Editing a nanobody against holo-[acyl-carrier-protein] synthase

The target was holo-[acyl-carrier-protein] synthase from Gammaproteobacteria, the enzyme that attaches a phosphopantetheine arm to acyl carrier protein.

Target sequence: MIHGIGTDIVDIRRIQSAVDQFGDRFPARILGQNELTQYGLLSNSGKARFLAKRFSLKEAAAKALGTGFRNGVILKNFNLSHDELGKPLLRLSGKAREIAQANGVNESHVSLSDEKNYTVAYVIMTT

Starting nanobody (VHH): EVQLVESGGGLVQAGGSLRLSCVASGISVEFDILAWYRQPPGNERDWVATIYDDVTEYADSVKGRFTVSRDNAKNTLYLQMNSLEPEDTATYYCWDQLRDIWGQGTLVTVSS

The site was largely helical, with hydrophobic target residues (I15, A18, F22, F26, F55) among charged ones (R14, R25, R29, E59). It also included the target's D8 to V10 strand segment and loop residues such as F69 and I74. Numbering is sequential along each chain and follows no antibody scheme.

Nothing was measured in a lab: all structures and outcomes were computed predictions. Each candidate was made by editing the parent, meaning the best binder design up to that point.

1. S28A+R99Y changed a CDR1 serine that grazed target F69 and a CDR3 arginine that formed a salt bridge with target E59. The pair was predicted to impair binding severely and was dropped. The candidate could not be placed reliably on the target, so there were no contacts to explain the result or assign it to either edit.

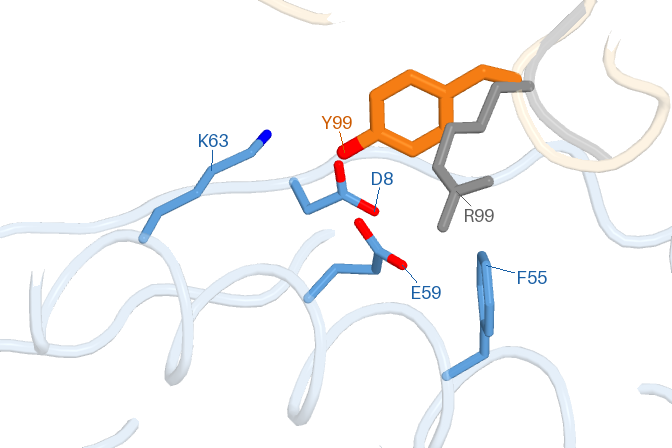
R99Y overlaid on the parent's pose, with the old side chain in gray, the new one in orange, and target D8, F55, E59 and K63 in blue. The close-ups each come from a single predicted structure, whose polar contacts are dashed; the discussion ignores those that don't recur across predictions.

2. L98N+R99H replaced neighbors in CDR3, where the leucine lay against target F26 and F55 and the arginine paired with target E59. Predicted affinity was far lower, and the parent stayed. No dependable binding geometry emerged. A polar asparagine plausibly suited the aromatic patch poorly, though its effect could not be separated from the histidine's.

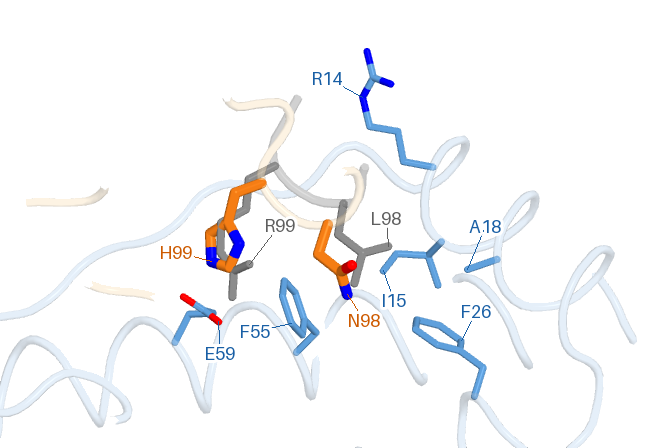
L98N+R99H overlaid on the parent's pose, near target I15, F26, F55 and E59.

3. T50I+D54Y altered CDR2 at a threonine that brushed target F22 and an aspartate salt-bridged to target R25. The edits were predicted to be tolerated, with no real change, and were not kept. I50 only skimmed target Q21 and F22, while Y54 lay against target R25 and hydrogen-bonded to it, perhaps making up for the lost charge pair.

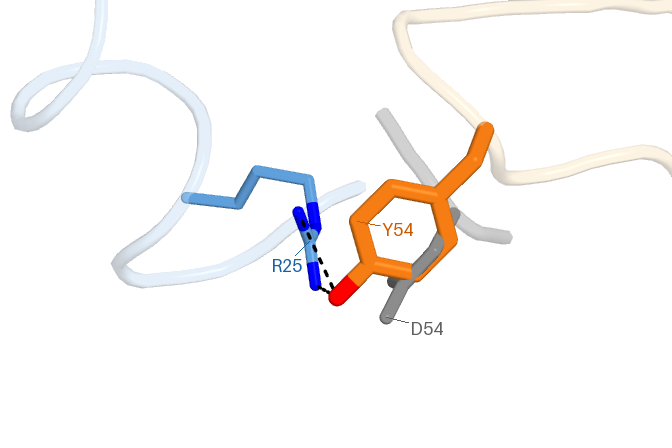
D54Y beside target R25.

4. Y52W+L98F enlarged the CDR2 tyrosine resting on target F22, R25 and F26, and the CDR3 leucine on target F26 and F55. This candidate came out behind in the prediction and was set aside. W52 added target R29 and F98 added target I15, while binder V55 shifted from target R25 to F22 and binder Q97 bonded to the backbone of target R14. The added contacts did not explain the decline, although either larger ring may have fitted less well.

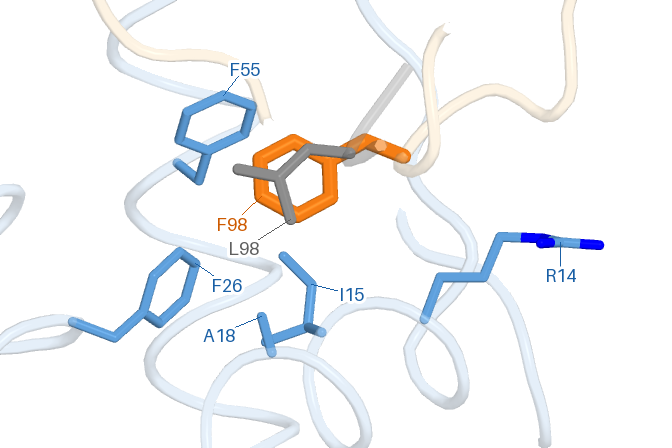
L98F among target R14, I15, A18, F26 and F55.

5. E57T+L98I replaced a CDR2 glutamate hydrogen-bonded to target Q21, along with the leucine on target F26 and F55. The combination was predicted to improve binding and became the parent. T57 made no lasting contact, I98 kept both phenylalanines while reaching target R14 and I15, and binder Y52 gained a hydrogen bond to the backbone of target R25. Isoleucine branches closer to the backbone and may have matched this hydrophobic surface better, but neither edit was tested alone.

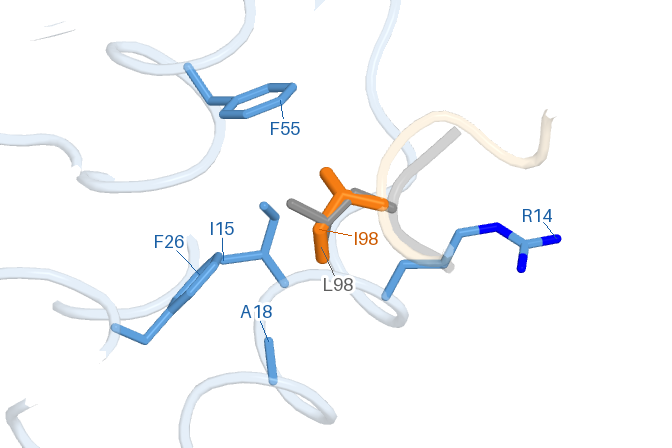
L98I with target R14, I15, A18, F26 and F55.

6. Y52N exchanged the tyrosine that now touched target F22, R25, F26 and R29 and bonded to the R25 backbone. The edit was computed to be highly unfavorable and was discarded. The model found no convincing placement for the binder. A small amide probably could not replace a broad ring lying across phenylalanines and arginine side chains.

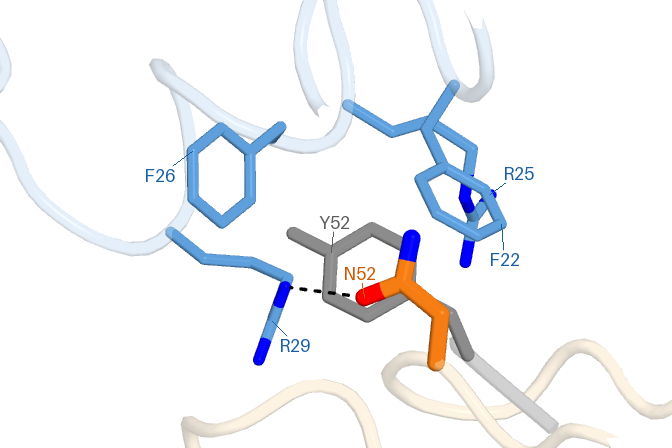
Y52N with target F22, R25, F26 and R29.

7. R99Y was made alone, at the CDR3 arginine that leaned on target F55 and paired with target E59. Predicted affinity was higher, and the edit was carried forward. Y99 lay against target D8 and F55 and hydrogen-bonded to D8. Binder F31 gained target F69 and L75, and binder Q97 gained a backbone hydrogen bond with target R14. Binder Y52 lost its bond to the target backbone, and binder I98 left target R14. Tyrosine seemed to suit this spot by offering both a ring and a hydroxyl. The contrast with candidate 1 suggested that its value depended on the surrounding sequence.

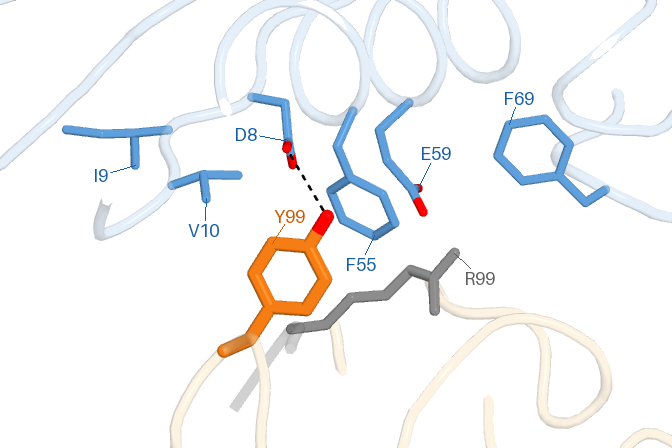
R99Y near target D8, I9, V10, F55, E59 and F69.

8. T50R+Y52L changed the CDR2 threonine at the fringe of target Q21 and F22, and the tyrosine spanning target F22, R25, F26 and R29. The candidate fell far behind in the prediction, leaving the parent in place. R50 met target F22, L52 held only target F22 and F26, and binder D32 sat near the like-charged target E59. Losing the ring's contact with the arginines was a plausible cause, as was adding positive charge near them.

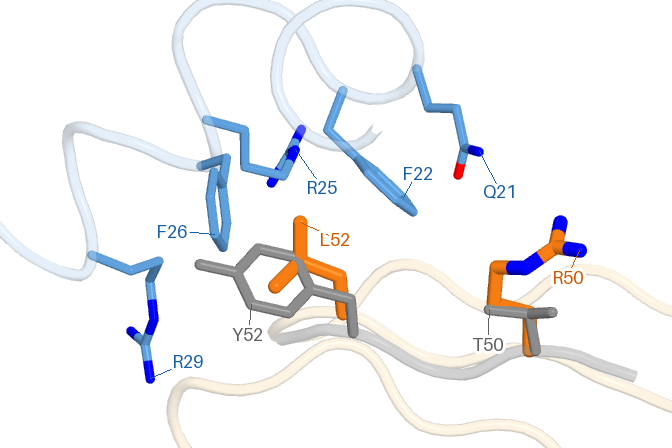
T50R+Y52L facing target Q21, F22, R25, F26 and R29.

9. Y52N was tried again, now in the parent carrying Y99, where Y52 still covered target F22, R25, F26 and R29. It was predicted to be very damaging and was rejected. Once more the complex could not be modelled with confidence, suggesting that the revised CDR3 did not relieve the need for the CDR2 ring.

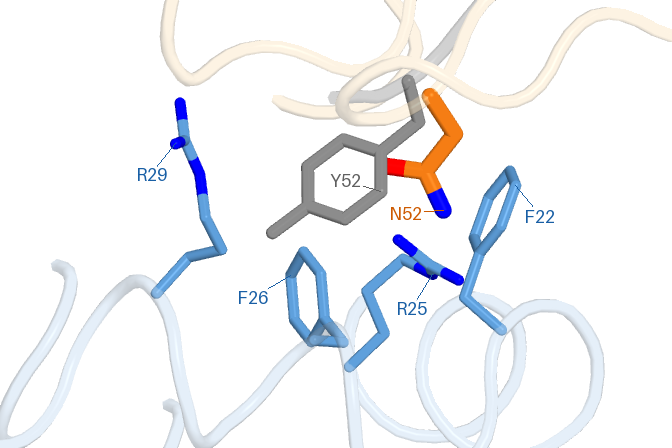
Y52N overlaid on the parent's pose, beside target F22, R25, F26 and R29.

10. E30W+Q97S replaced a CDR1 glutamate with a backbone hydrogen bond to target R29, and a CDR3 glutamine bonded to target R14 and Q21. Predicted affinity dropped sharply, and neither edit was kept. The backbone bonds with target R29 and R14 survived, and W30 rested on R29. However, S97 lacked the bond to target Q21, binder Y52 lost target R25, and binder D32 approached target E59. Serine may have been too short, or tryptophan may have displaced nearby residues.

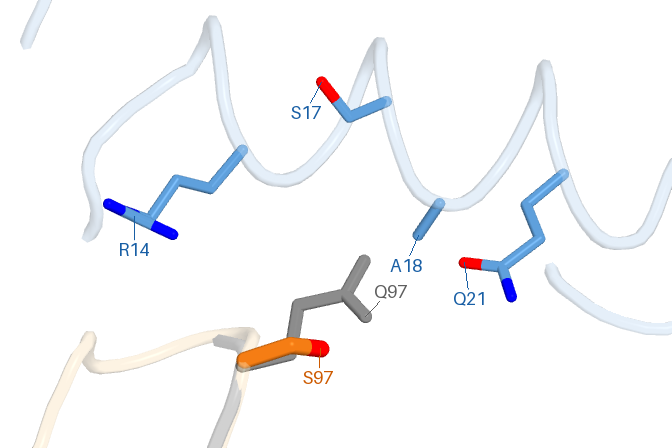
Q97S alongside target R14, S17, A18 and Q21.

11. G26R+I33L edited CDR1 at a glycine in faint contact with target R70 and an isoleucine seated on target A18, F22 and F26. The prediction put it well behind the parent, which was retained. R26 only grazed target K63, and L33 no longer reached target F26. Binder Y52 and Q97 lost target R25 and Q21, respectively. Side-chain shape at position 33 may have mattered, though replacing a flexible glycine could also have disturbed the loop.

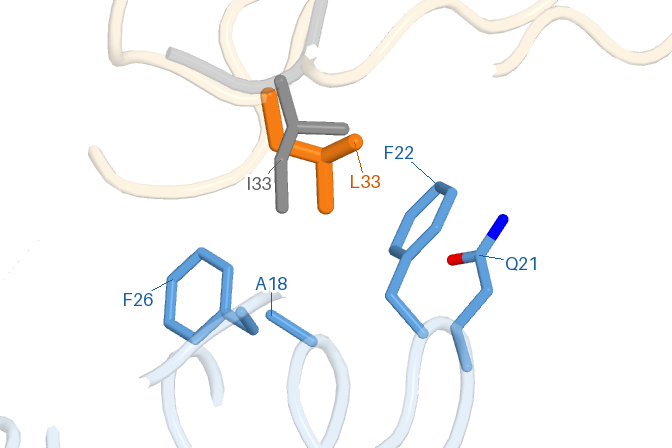
I33L with target A18, Q21, F22 and F26.

12. S28A+D32S changed the CDR1 serine that lightly touched target F69 and an aspartate with no stable target contact. The pair was computed to be favorable and became the parent. A28 settled against target F69, S32 still had no steady partner, and binder I98 lost target F26. Alanine's methyl group may have suited the ring, and removing D32 may have eased the repulsion with target E59 suggested by candidates 8 and 10. Neither effect was isolated. Both edits from candidate 1 were now in the parent, in a different sequence context.

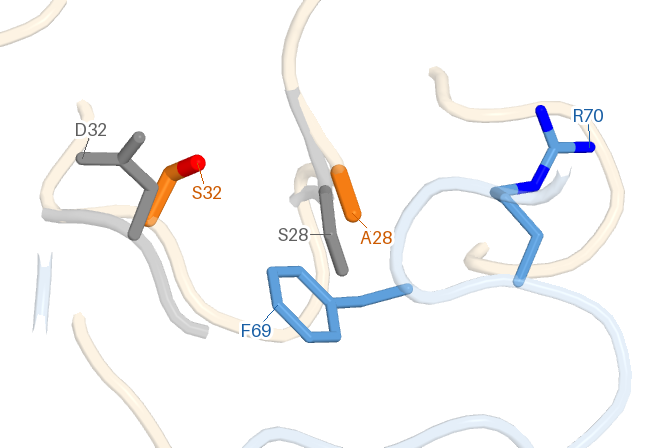
S28A+D32S with target F69 and R70.

13. D53E+D54A altered adjacent CDR2 aspartates, the first salt-bridged to target R25 and R29 and the second to R25. The edits were predicted to impair binding and were not adopted. E53 kept its bridges, but A54 had no steady contact and binder E30 lost its backbone bond with target R29. Binder V55 gained target F22, and the binder's framework R70 moved away from target R29. The cost probably came from reduced charge pairing, a shift caused by the longer glutamate, or both.

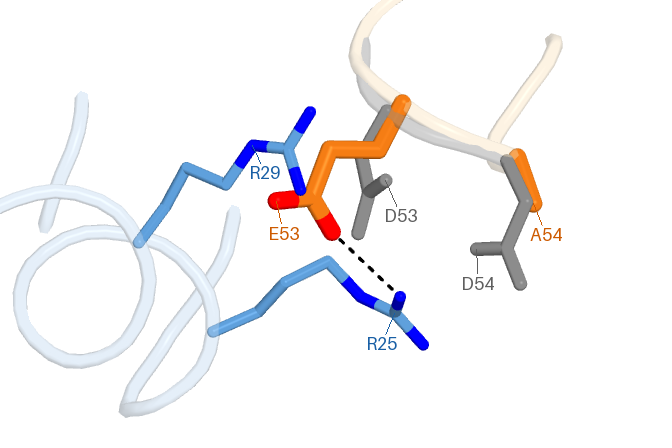
D53E+D54A opposite target R25 and R29.

14. D100S replaced the CDR3 aspartate that lay against target R14 in a salt bridge. Predicted affinity was essentially unchanged, so the parent kept D100. S100 stayed against the arginine and hydrogen-bonded to it, while binder Q97 lost its backbone bond there. A neutral polar partner apparently served target R14 about as well as a charged one.

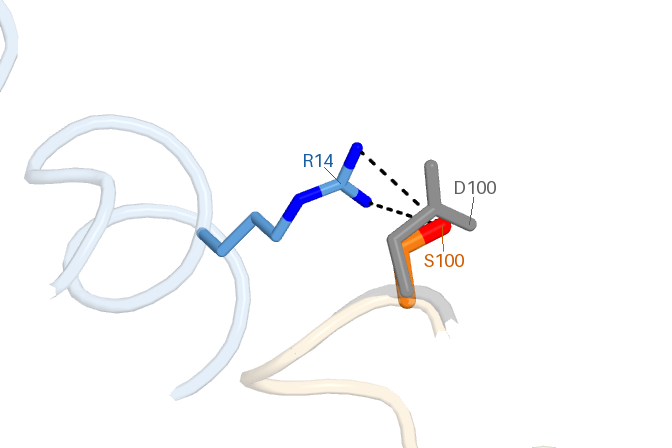
D100S next to target R14.

15. I33M+D100W changed the CDR1 isoleucine on target A18, F22 and F26, and the aspartate paired with target R14. Together they were computed to be strongly unfavorable and were dropped. The binder's position was too uncertain to read contacts from. Flexible methionine may have fitted the hydrophobic patch poorly, or tryptophan may have been too bulky beside the arginine.

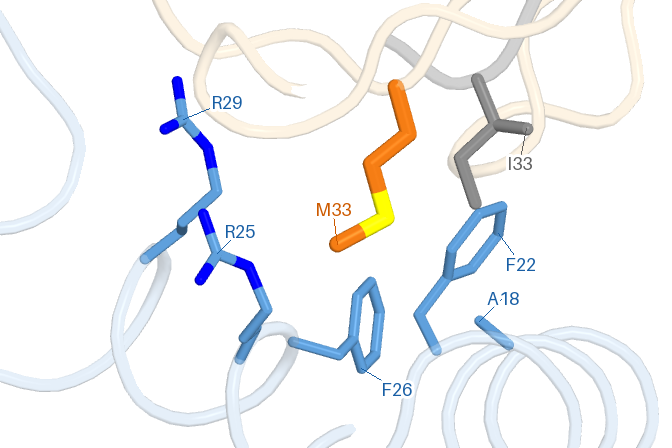
I33M near target A18, F22, R25, F26 and R29.

16. Y52K+D54L replaced the tyrosine across target F22, R25, F26 and R29, and the aspartate bridged to target R25. A large loss of affinity was predicted, and the parent stood. No trustworthy complex was obtained. The edits removed a ring and an acid while adding positive charge near target arginines, which likely harmed both packing and electrostatics.

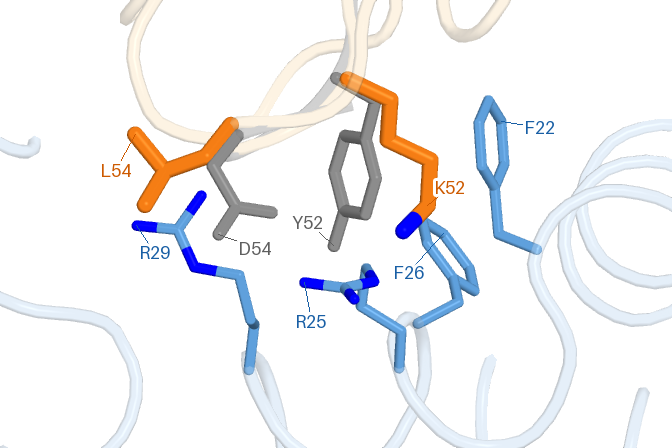
Y52K+D54L overlaid on the parent's pose, with target F22, R25, F26 and R29.

17. Y52T+D53N changed the same tyrosine and the neighboring aspartate that paired with target R25 and R29. This combination was predicted to be severely damaging and was not retained. The model did not settle on a binding arrangement. Threonine presumably covered too little surface, and asparagine could not form salt bridges, but the share of each remained unknown.

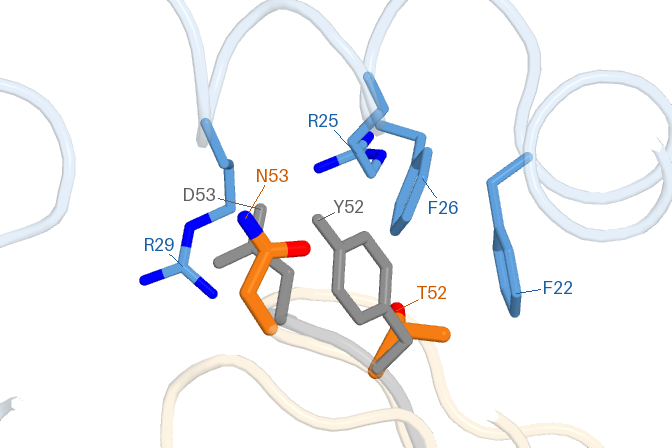
Y52T+D53N overlaid on the parent's pose, facing target F22, R25, F26 and R29.

18. I98L+Y99V edited CDR3 where isoleucine touched target I15 and F55 and tyrosine engaged target D8 and F55. It came out far behind in the prediction, and the parent was kept. L98 returned to target F26 and F55, and V99 made no persistent contact. Losing the tyrosine's ring and hydrogen bond was a likely cause, with a possible contribution from the reversion at position 98.

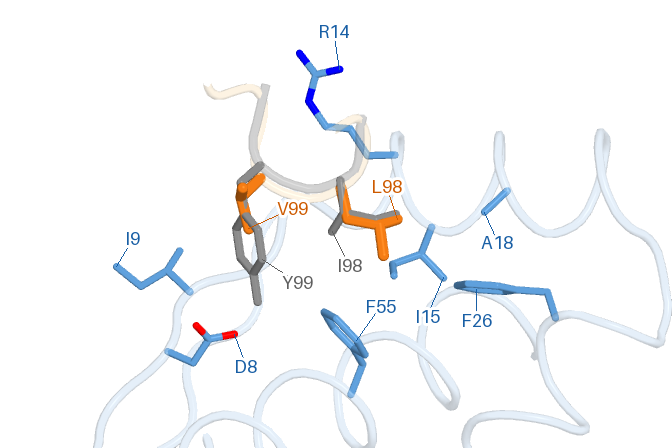
I98L+Y99V among target D8, I15, F26 and F55.

The best design was candidate 12, carrying S28A+D32S+E57T+L98I+R99Y relative to the start. Its predicted affinity was far higher than the starting nanobody's, and its interface was modelled with confidence.

Final sequence: EVQLVESGGGLVQAGGSLRLSCVASGIAVEFSILAWYRQPPGNERDWVATIYDDVTTYADSVKGRFTVSRDNAKNTLYLQMNSLEPEDTATYYCWDQIYDIWGQGTLVTVSS

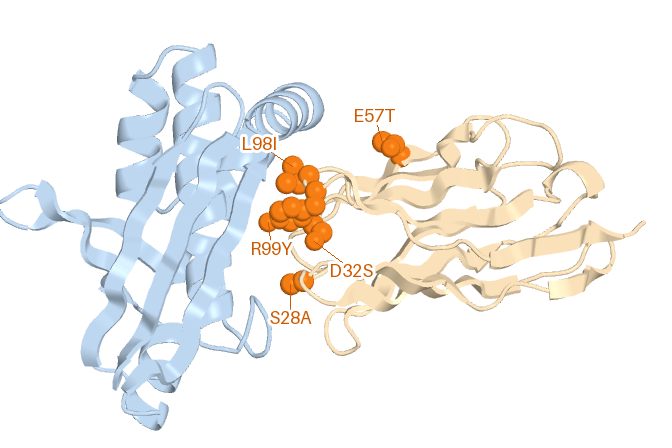
The whole final complex, with the target in pale blue, the binder in pale orange, and side chains that differ from the start as orange spheres.

The predictions favored a binder that covered the target's hydrophobic residues and gave the surrounding arginines acidic or polar partners. In CDR2, that meant Y52 across target F22, R25, F26 and R29, with D53 and D54 paired to the arginines. Tyrosine at 54, which kept contact with target R25, was tolerated alongside T50I. In CDR1, the favored arrangement had I33 on target A18, F22 and F26, a small nonpolar A28 on target F69, and a neutral residue at 32. Binder F31 also lay on target R29, F69, I74 and L75, but was never varied.

In CDR3, the predictions favored I98 against target I15 and F55, and Y99 reaching target D8 and F55. That tyrosine was the only gain traced to a single edit, and it appeared to depend on context. Binder Q97 hydrogen-bonded to target R14 and Q21, and either aspartate or serine served at 100.

The clearest thing to avoid was replacing binder Y52: asparagine alone was computed to be very damaging, and every pair that changed this residue also fell behind. Paired edits argued more tentatively against adding positive charge to CDR2, altering binder I33 or D53, shortening binder Q97, or placing asparagine at 98 or valine at 99. Larger side chains and extra contacts did not by themselves raise predicted affinity.